Scientist: Which surface of the target does this antibody Fv cover? The target is a stress-response A/B barrel domain-containing protein.

Target sequence: MIRHTVLFKFKPDFPAADRAAWIQGLNRMEGNIPGLLSLTHGPDVLRQDRSFDYAIVADFNAVEDIDVYNFHPLHEPLKKYSFPNSEQIVAVDFTL

Starting design: VH: QITLKESGPTLVKPTQTLTLTCTVSGFSVTSSHIHWIRQPPGKALEWLGVIGIRGVKYYNAAFMSRLTITKDNSKNQVVLTMNNMDPVDTATYYCARLRDWSYHFDYWGQGTLVTVSS VL: DIQMTQSPSSLSASVGDRVTITCKASQDIYYWLAWYQQKPGKAPKLLIYDADKRYTGVPDRFSGSGYGTDFTFTISSLQPEDIATYFCQQLEGMRATFGQGTKLEIK

This is the structural model for those sequences.
């Protein structure tokens, strides 16, 4: 079992409507992508100098399922919101 | 230097099986997806299939009954196998790199021309 | 399957001319379009990715634009070394399709 952890630092001008659409799309993925066991996401609550703005934590059955997730029709279009509107995106993938 | 190189036979008879090897250098097959793409003489590029970083495979539906893509992480190689070759399969065959989370091929092999004839 | 329709199929222009090539996708591909240059007997070379971003080392005279289904590739001032075939590519669900190409020649 693999935990996929992604942290986002958003650009200041990320439109609120686009961010809301992105979040709605994240909510549609759980239970609907082969090998995706769970998906949790939310904004940072501490807002420290080292804090990013938002996290996604997804658990997969196996590492191969991350490739399926990356290009899945429910996930792939969401990158049109996050990629151009993020200053930085970082990730760690580890075994549970 | 990042490179990809296709190797294998340049002449195959009809009905025979084609096996091509893509050997990569300057990066690992565990860090990028490897696609196979062909170009018949004077025609457009035609996508054949992919093997992902983590081993997931996708094939063009037109070829999936006779196409297999495998990889050997320790040799840094990806292998294309295509059964039941026909003269219409005459083409230059390329392997190409897709970085994770990207939508473009940044590096291509030089290509190998495979001729299918009696 | 997504179809990529490219026009024109061939183009003849003079050194210094502005050259424009278009690509139309059969459905929305957002900004995920790439442009390649291919010289005879050679592998394709990436010029533009994500519709409008120049790949490393690509001269400023090459540019791209578009979103959704309609995309444009431009050479602002044609140089002799730009004689090649140019084509677009999209990728969705790890599956790629290519435009048929535009053969560019110098008058």
């Amino acid at each position: 079992m693999i935990r996929h952890t992604v942290l986002f630092k958003f650009k200041p001008d990320f439109p609120a409507a686009d961010r809301a659409a992105w979040i709605q799309g994240l909510n549609r993925m759980e239970g609907n992508i082969p090998g995706l066991l769970s998906l949790t996401h939310g904004p940072d609550v501490l807002r420290q100098d080292r804090s990013f703005d938002y996290a996604i934590v997804a658990d997969f059955n196996a590492v191969e399922d991350i490739d399926v997730y990356n290009f899945h029709p429910l996930h792939e279009p969401l990158k049109k919101y996050s990629f151009p509107n993020s200053e930085q995106i970082v990730a760690v993938d580890f075994t549970l | 230097q990042i490179t990809l190189k296709e190797s294998g036979p340049t002449l195959v008879k009809p009905t025979q099986t084609l096996t091509l090897t893509c050997t990569v250098s300057g990066f690992s097959v565990t860090s990028s997806h490897i696609h196979w793409i062909r170009q018949p003489p004077g025609k457009a590029l035609e996508w054949l299939g992919v093997i992902g970083i983590r081993g997931v495979k996708y094939y063009n539906a037109a070829f999936m009954s006779r196409l297999t893509i495998t990889k050997d992480n320790s040799k840094n190689q990806v292998v294309l196998t295509m059964n039941n070759m026909d003269p219409v399969d005459t083409a230059t065959y390329y392997c190409a790199r897709l970085r994770d989370w990207s939508y473009h091929f940044d590096y291509w092999g030089q290509g190998t021309l495979v001729t299918v004839s009696s | 399957d997504i179809q990529m329709t490219q026009s024109p199929s061939s183009l003849s222009a003079s050194v210094g001319d502005r050259v424009t090539i278009t690509c139309k996708a059969s459905q929305d591909i957002y900004y995920w379009l790439a442009w390649y240059q291919q010289k005879p007997g050679k592998a394709p070379k990436l010029l533009i990715y994500d519709a409008d971003k120049r790949y490393t080392g690509v001269p400023d005279r090459f540019s791209g634009s578009g979103y959704g289904t309609d995309f444009t590739f431009t050479i602002s001032s044609l140089q002799p070394e730009d004689i090649a075939t140019y084509f677009c590519q999209q990728l969705e669900g790890m599956r790629a399709t290519f435009g048929q190409g535009t053969k560019l020649e110098i008058k």

Colleague: A mostly helical patch, running from V63 to P84, that mixes charged and hydrophobic side chains. Every structure and outcome here is a prediction, with no measurement behind it. HC and LC mark the binder's heavy and light chains, and unprefixed residues are the target's. Numbering runs sequentially along each chain.

Scientist: Each step is compared with the parent, the best design so far. What does LC L91P do?

Colleague: It ranks far lower. In the parent, LC L91 in CDR-L3 rests against target F71, while the proline variant has no reliable pose. Proline may remove that hydrophobic contact, distort the loop, or both.

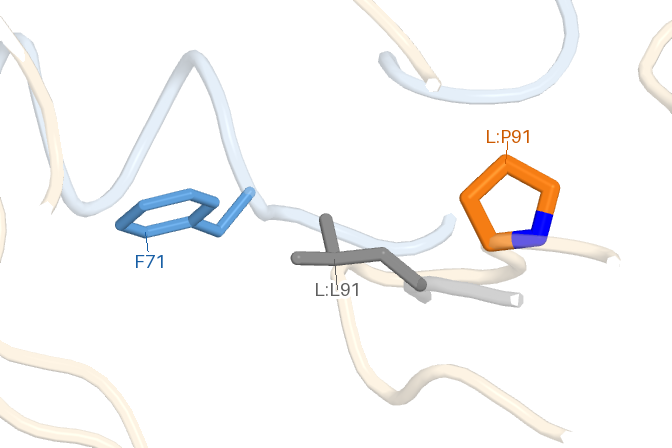
LC L91P beside target F71, with the old side chain gray, the new one orange and the target blue. Dashes in these pictures mark polar contacts in a single prediction; the text goes by what most predictions agree on, which may be fewer bonds.

Scientist: And LC L91F together with HC G55D?

Colleague: The pair underperforms badly in silico, leaving the parent unchanged. HC G55 in CDR-H2 grazes target D67, so aspartate could bring like charges together. Phenylalanine may also be too bulky for leucine's place against F71. With no trustworthy pose, neither can be singled out.

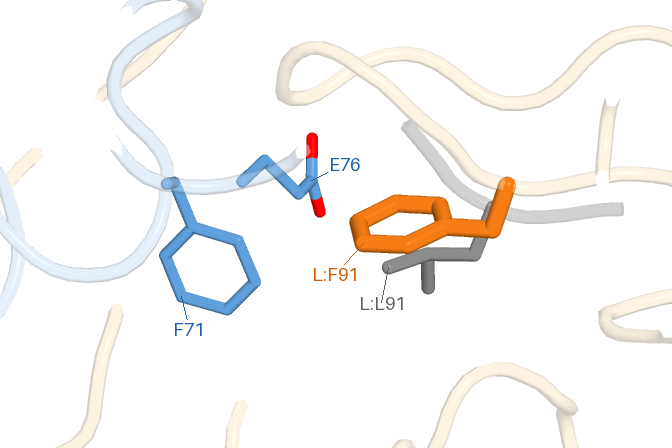
LC L91F with target F71 and E76.

Scientist: What about LC E92R?

Colleague: That ranks higher and becomes the parent. The glutamate in CDR-L3 sits close to target E76, negative beside negative, and arginine forms a salt bridge there instead. Replacing repulsion with attraction plausibly outweighs the contact that HC V56 loses with E64.

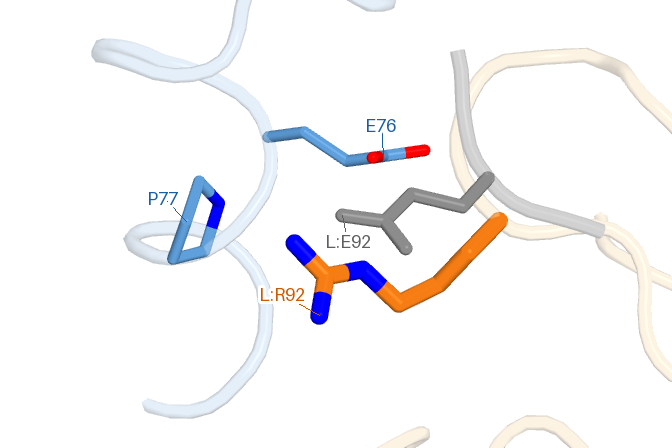
LC E92R near target E76 and P77.

Scientist: How do HC R54K and HC G55S fare?

Colleague: They rank lower and are dropped. Lysine keeps arginine's packing against target V63, I66 and D67, and the backbone hydrogen bond to D67, but loses the salt bridge to it. Serine, like glycine, only brushes D67. Arginine's longer reach and forked tip probably suit that carboxylate better, though serine could share the blame.

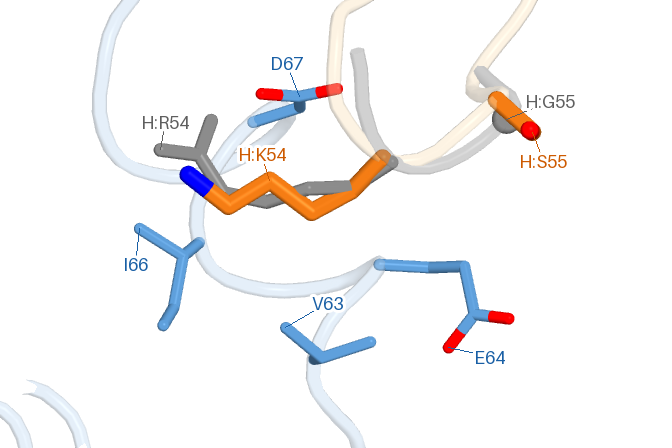
HC R54K and HC G55S with target V63, E64, I66 and D67.

Scientist: Suppose two tyrosines lose their hydroxyls, with HC Y58F and LC Y31F?

Colleague: That variant underperforms the parent in silico. HC Y58 in CDR-H2 has a faint contact with target V68, which phenylalanine doesn't sustain. LC Y31 in CDR-L1 lies against K80 and P84, and its replacement keeps only K80. The hydroxyls may supply useful reach at either site, and both tyrosines stay.

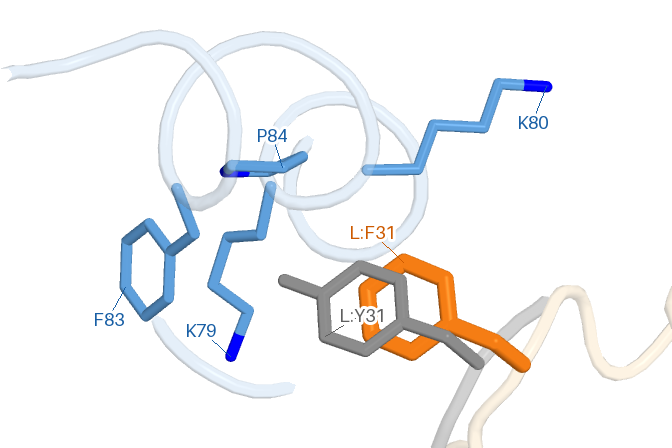
LC Y31F with target K79, K80, F83 and P84.

Scientist: What comes of HC G52L with LC M94L?

Colleague: This step outperforms the parent in silico, so both carry forward. HC G52 in CDR-H2 hardly reaches target D67, whereas leucine presses against D67 and F71. LC L94 keeps methionine's contact with F71. Fuller burial of that ring is a likely benefit, but neither substitution is tested alone.

Other contacts shift too. HC H33 now meets F71, HC V56 trades D67 for V68, and HC D100 gains a hydrogen bond to N70. Meanwhile, HC R54 leaves I66, and LC R92 loses its salt bridge to E76.

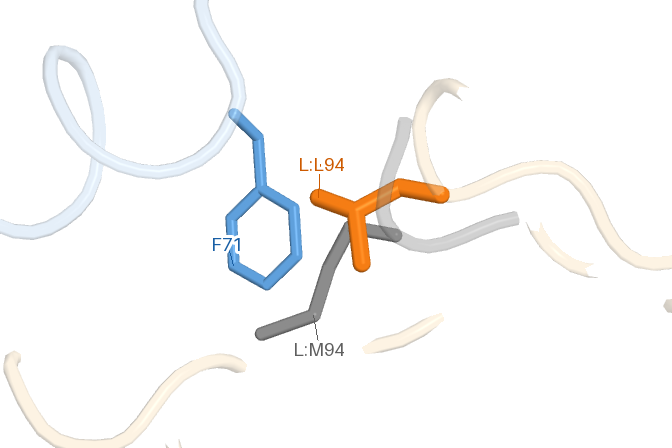
LC M94L beside target F71.

Scientist: In CDR-H3, what does HC Y103I do?

Colleague: It ranks far below the parent. The tyrosine both packs against and hydrogen-bonds to target E76 and K79. Isoleucine is shorter and has no polar tip, which may be why the variant cannot be placed with confidence.

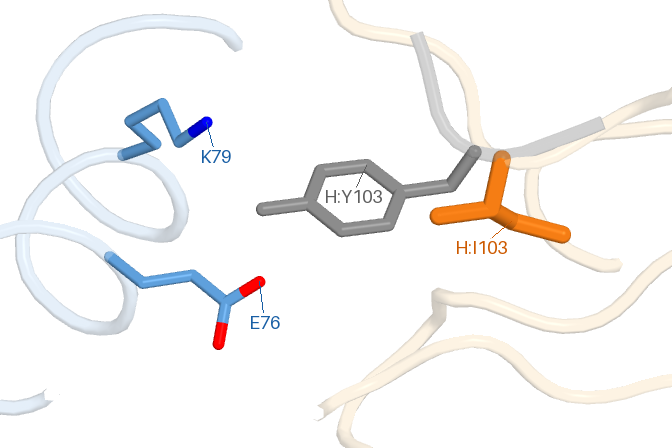
HC Y103I laid onto the parent's pose, with target E76 and K79.

Scientist: And HC V56D?

Colleague: It underperforms by a wide margin in silico. This CDR-H2 valine nestles against target E64 and V68, and the variant finds no dependable pose. Aspartate would put a negative charge beside a glutamate and a hydrophobic side chain, probably a poor match for both.

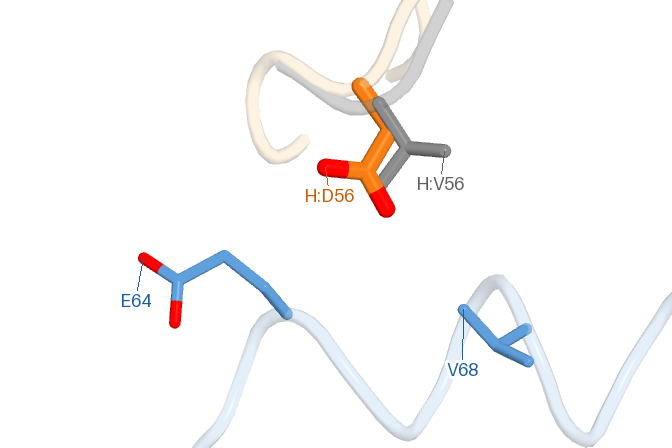
HC V56D near target E64 and V68.

Scientist: What happens with HC H33Q plus HC W101R?

Colleague: The design ranks much lower, and its pose is uncertain. In the parent, HC H33 in CDR-H1 touches target F71, while HC W101 in CDR-H3 spreads across N70, H75, K79 and F83. Both substitutions remove a ring, and arginine would bring positive charge near K79. Any of that could contribute.

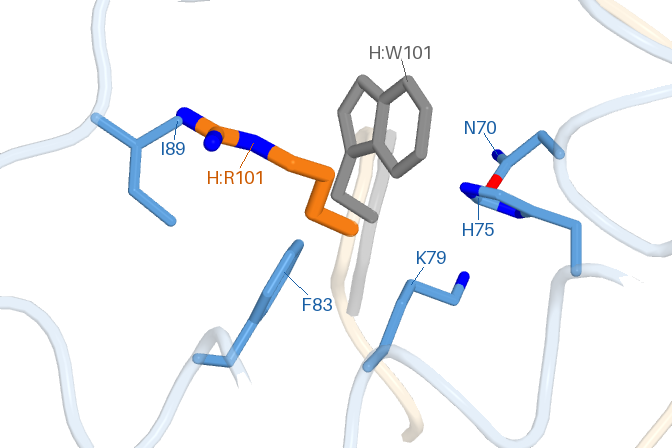
HC W101R superimposed on the parent's pose, with target N70, H75, K79, F83 and I89.

Scientist: How about HC H33T with HC R54I?

Colleague: Those also rank far lower, with no convincing pose. Threonine may fall short of F71, which histidine reaches. HC R54 lies along target V63, E64 and D67, with a backbone hydrogen bond to D67, and isoleucine would take both length and positive charge from that acidic patch. The two effects can't be separated.

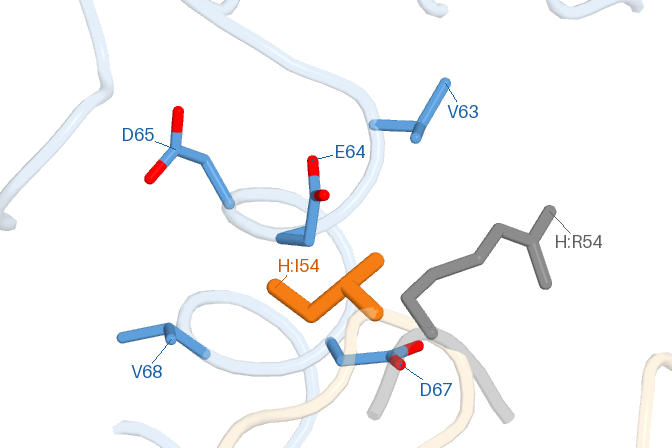
HC R54I overlaid on the parent's pose, with target V63, E64, D65, D67 and V68.

Scientist: On the light chain, what do LC Y31I and LC R92L give?

Colleague: They underperform heavily in silico. Isoleucine loses tyrosine's hold on target K80 and P84 and finds no stable partner. Leucine does pack against E76, where arginine only skims E76 and P77. However, LC W32 loses E76, HC L52 loses F71 and HC V56 loses V68, so the interface seems to loosen across both chains.

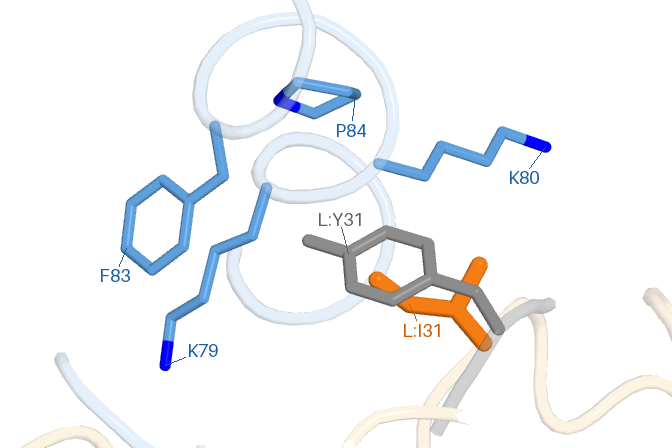
LC Y31I with target K79, K80, F83 and P84.

Scientist: And LC Y31W with LC R92N, at the same positions?

Colleague: That combination ranks far lower and yields no reliable pose. Tryptophan may be too large for tyrosine's place against K80 and P84, and asparagine removes a positive charge near E76. Both explanations rest only on the parent's contacts.

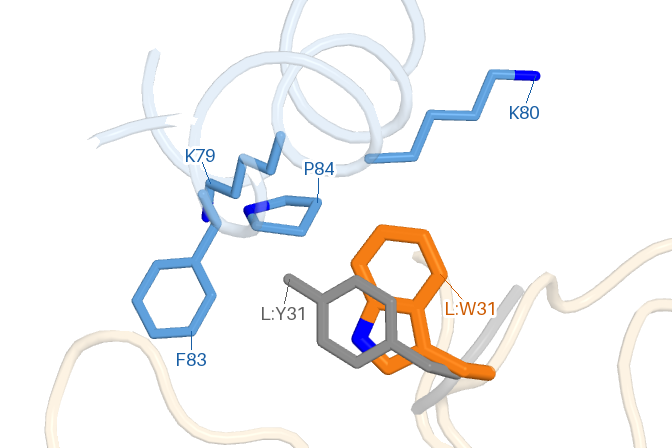
LC Y31W near target K79, K80, F83 and P84.

Scientist: Where does HC Y103E with LC G93N land?

Colleague: Far lower in the ranking, without a settled pose, so the parent stands. Glutamate would replace the tyrosine bonded to E76 and K79 with a charge that could repel E76. LC G93 hydrogen-bonds to that same E76 through its backbone, and adding a side chain might disturb the geometry.

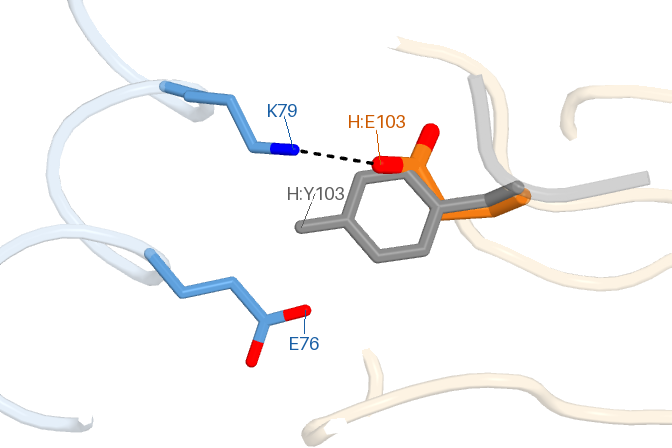
HC Y103E beside target E76 and K79.

Scientist: What does HC L98M do?

Colleague: It outperforms the parent in silico and is kept. Leucine at this CDR-H3 position makes no consistent target contact, but methionine reaches F71, presumably because it is longer and more flexible. HC Y103 also gains F71, HC V56 regains D67, and HC R54 exchanges E64 for I66. The design rises even though HC W101 loses N70 and K79.

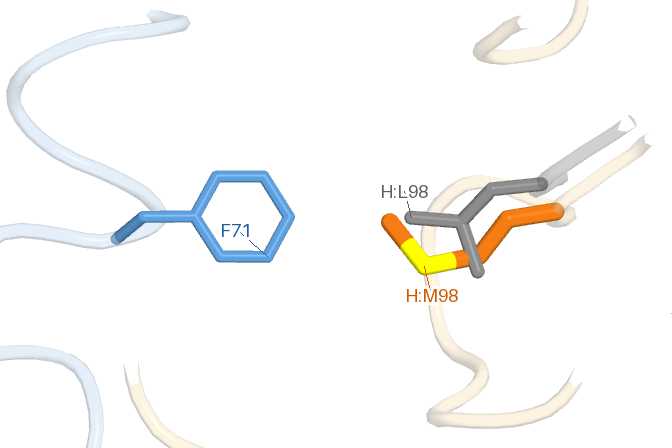
HC L98M beside target F71.

Scientist: What about LC Y30F and LC Y31L in CDR-L1?

Colleague: Together they rank much lower. Phenylalanine preserves the packing of LC Y30 against target P77 and K80, while LC L31 keeps K80 but loses P84. LC W32 also loses K80, although HC W101 picks up N70, H75 and K79. The contacts point toward LC Y31L as the costlier substitution, without isolating it.

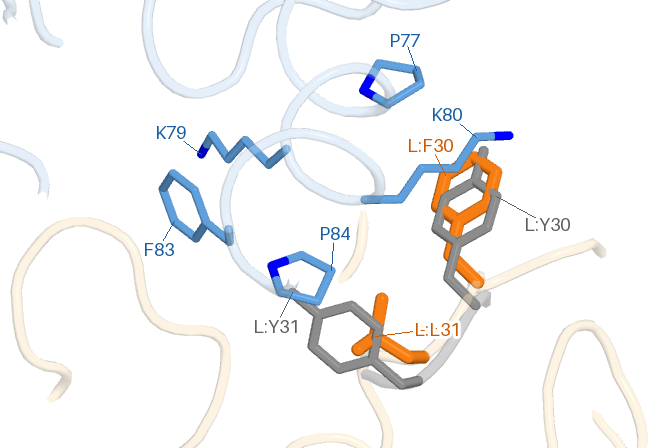
LC Y30F and LC Y31L with target P77, K79, K80, F83 and P84.

Scientist: And HC L52H?

Colleague: It underperforms sharply in silico. Histidine retains leucine's packing against target D67 and F71 and adds a hydrogen bond to D67, so its own contacts don't explain the fall. Nearby, HC H33 loses F71, HC V56 loses D67 and HC D100 loses its hydrogen bond to N70, while HC W101 gains N70, H75 and K79. The rigid, polar ring may unsettle its neighbours.

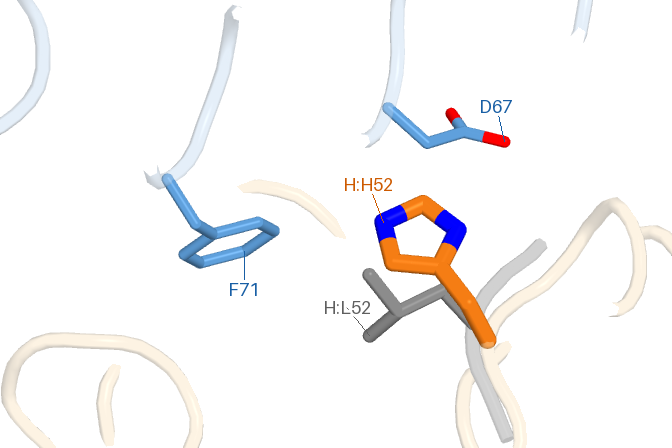
HC L52H with target D67 and F71.

Scientist: Which design ranks highest overall?

Colleague: The one carrying LC E92R, HC G52L, LC M94L and HC L98M. It ranks far higher than the start, and its interface is predicted with confidence.

Final design: VH: QITLKESGPTLVKPTQTLTLTCTVSGFSVTSSHIHWIRQPPGKALEWLGVILIRGVKYYNAAFMSRLTITKDNSKNQVVLTMNNMDPVDTATYYCARMRDWSYHFDYWGQGTLVTVSS VL: DIQMTQSPSSLSASVGDRVTITCKASQDIYYWLAWYQQKPGKAPKLLIYDADKRYTGVPDRFSGSGYGTDFTFTISSLQPEDIATYFCQQLRGLRATFGQGTKLEIK

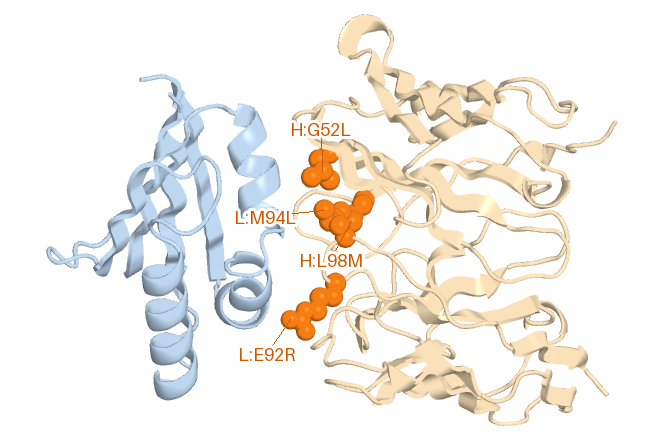
The whole final complex, with the target pale blue, the binder pale orange and side chains that differ from the start as orange spheres.

Scientist: So what does this target want from a binder?

Colleague: The predictions favor close, largely hydrophobic packing around target F71, supplied by HC H33, HC L52, HC M98, HC Y103 and LC L94. Along V63 to V68, they favor the long, positive HC R54 at D67, with the nonpolar HC V56 beside it. HC D100 adds a hydrogen bond to N70.

From E76 to P84, aromatic side chains carry most of the modelled interface. HC Y103 hydrogen-bonds to E76 and K79, HC W101 covers F83, and LC Y30, LC Y31 and LC W32 gather around K80, with LC Y31 extending to P84. The backbone of LC G93 also engages E76. Arginine is preferred over glutamate at LC position 92, perhaps mainly because it removes repulsion, since its salt bridge doesn't persist.

The predictions disfavor acidic side chains at HC position 56 or LC position 92, proline at LC position 91, histidine at HC position 52 and isoleucine at HC position 103. Every variant replacing HC H33, HC R54, HC W101 or LC Y31 also ranks lower, so those look worth keeping, although that evidence comes only from paired substitutions.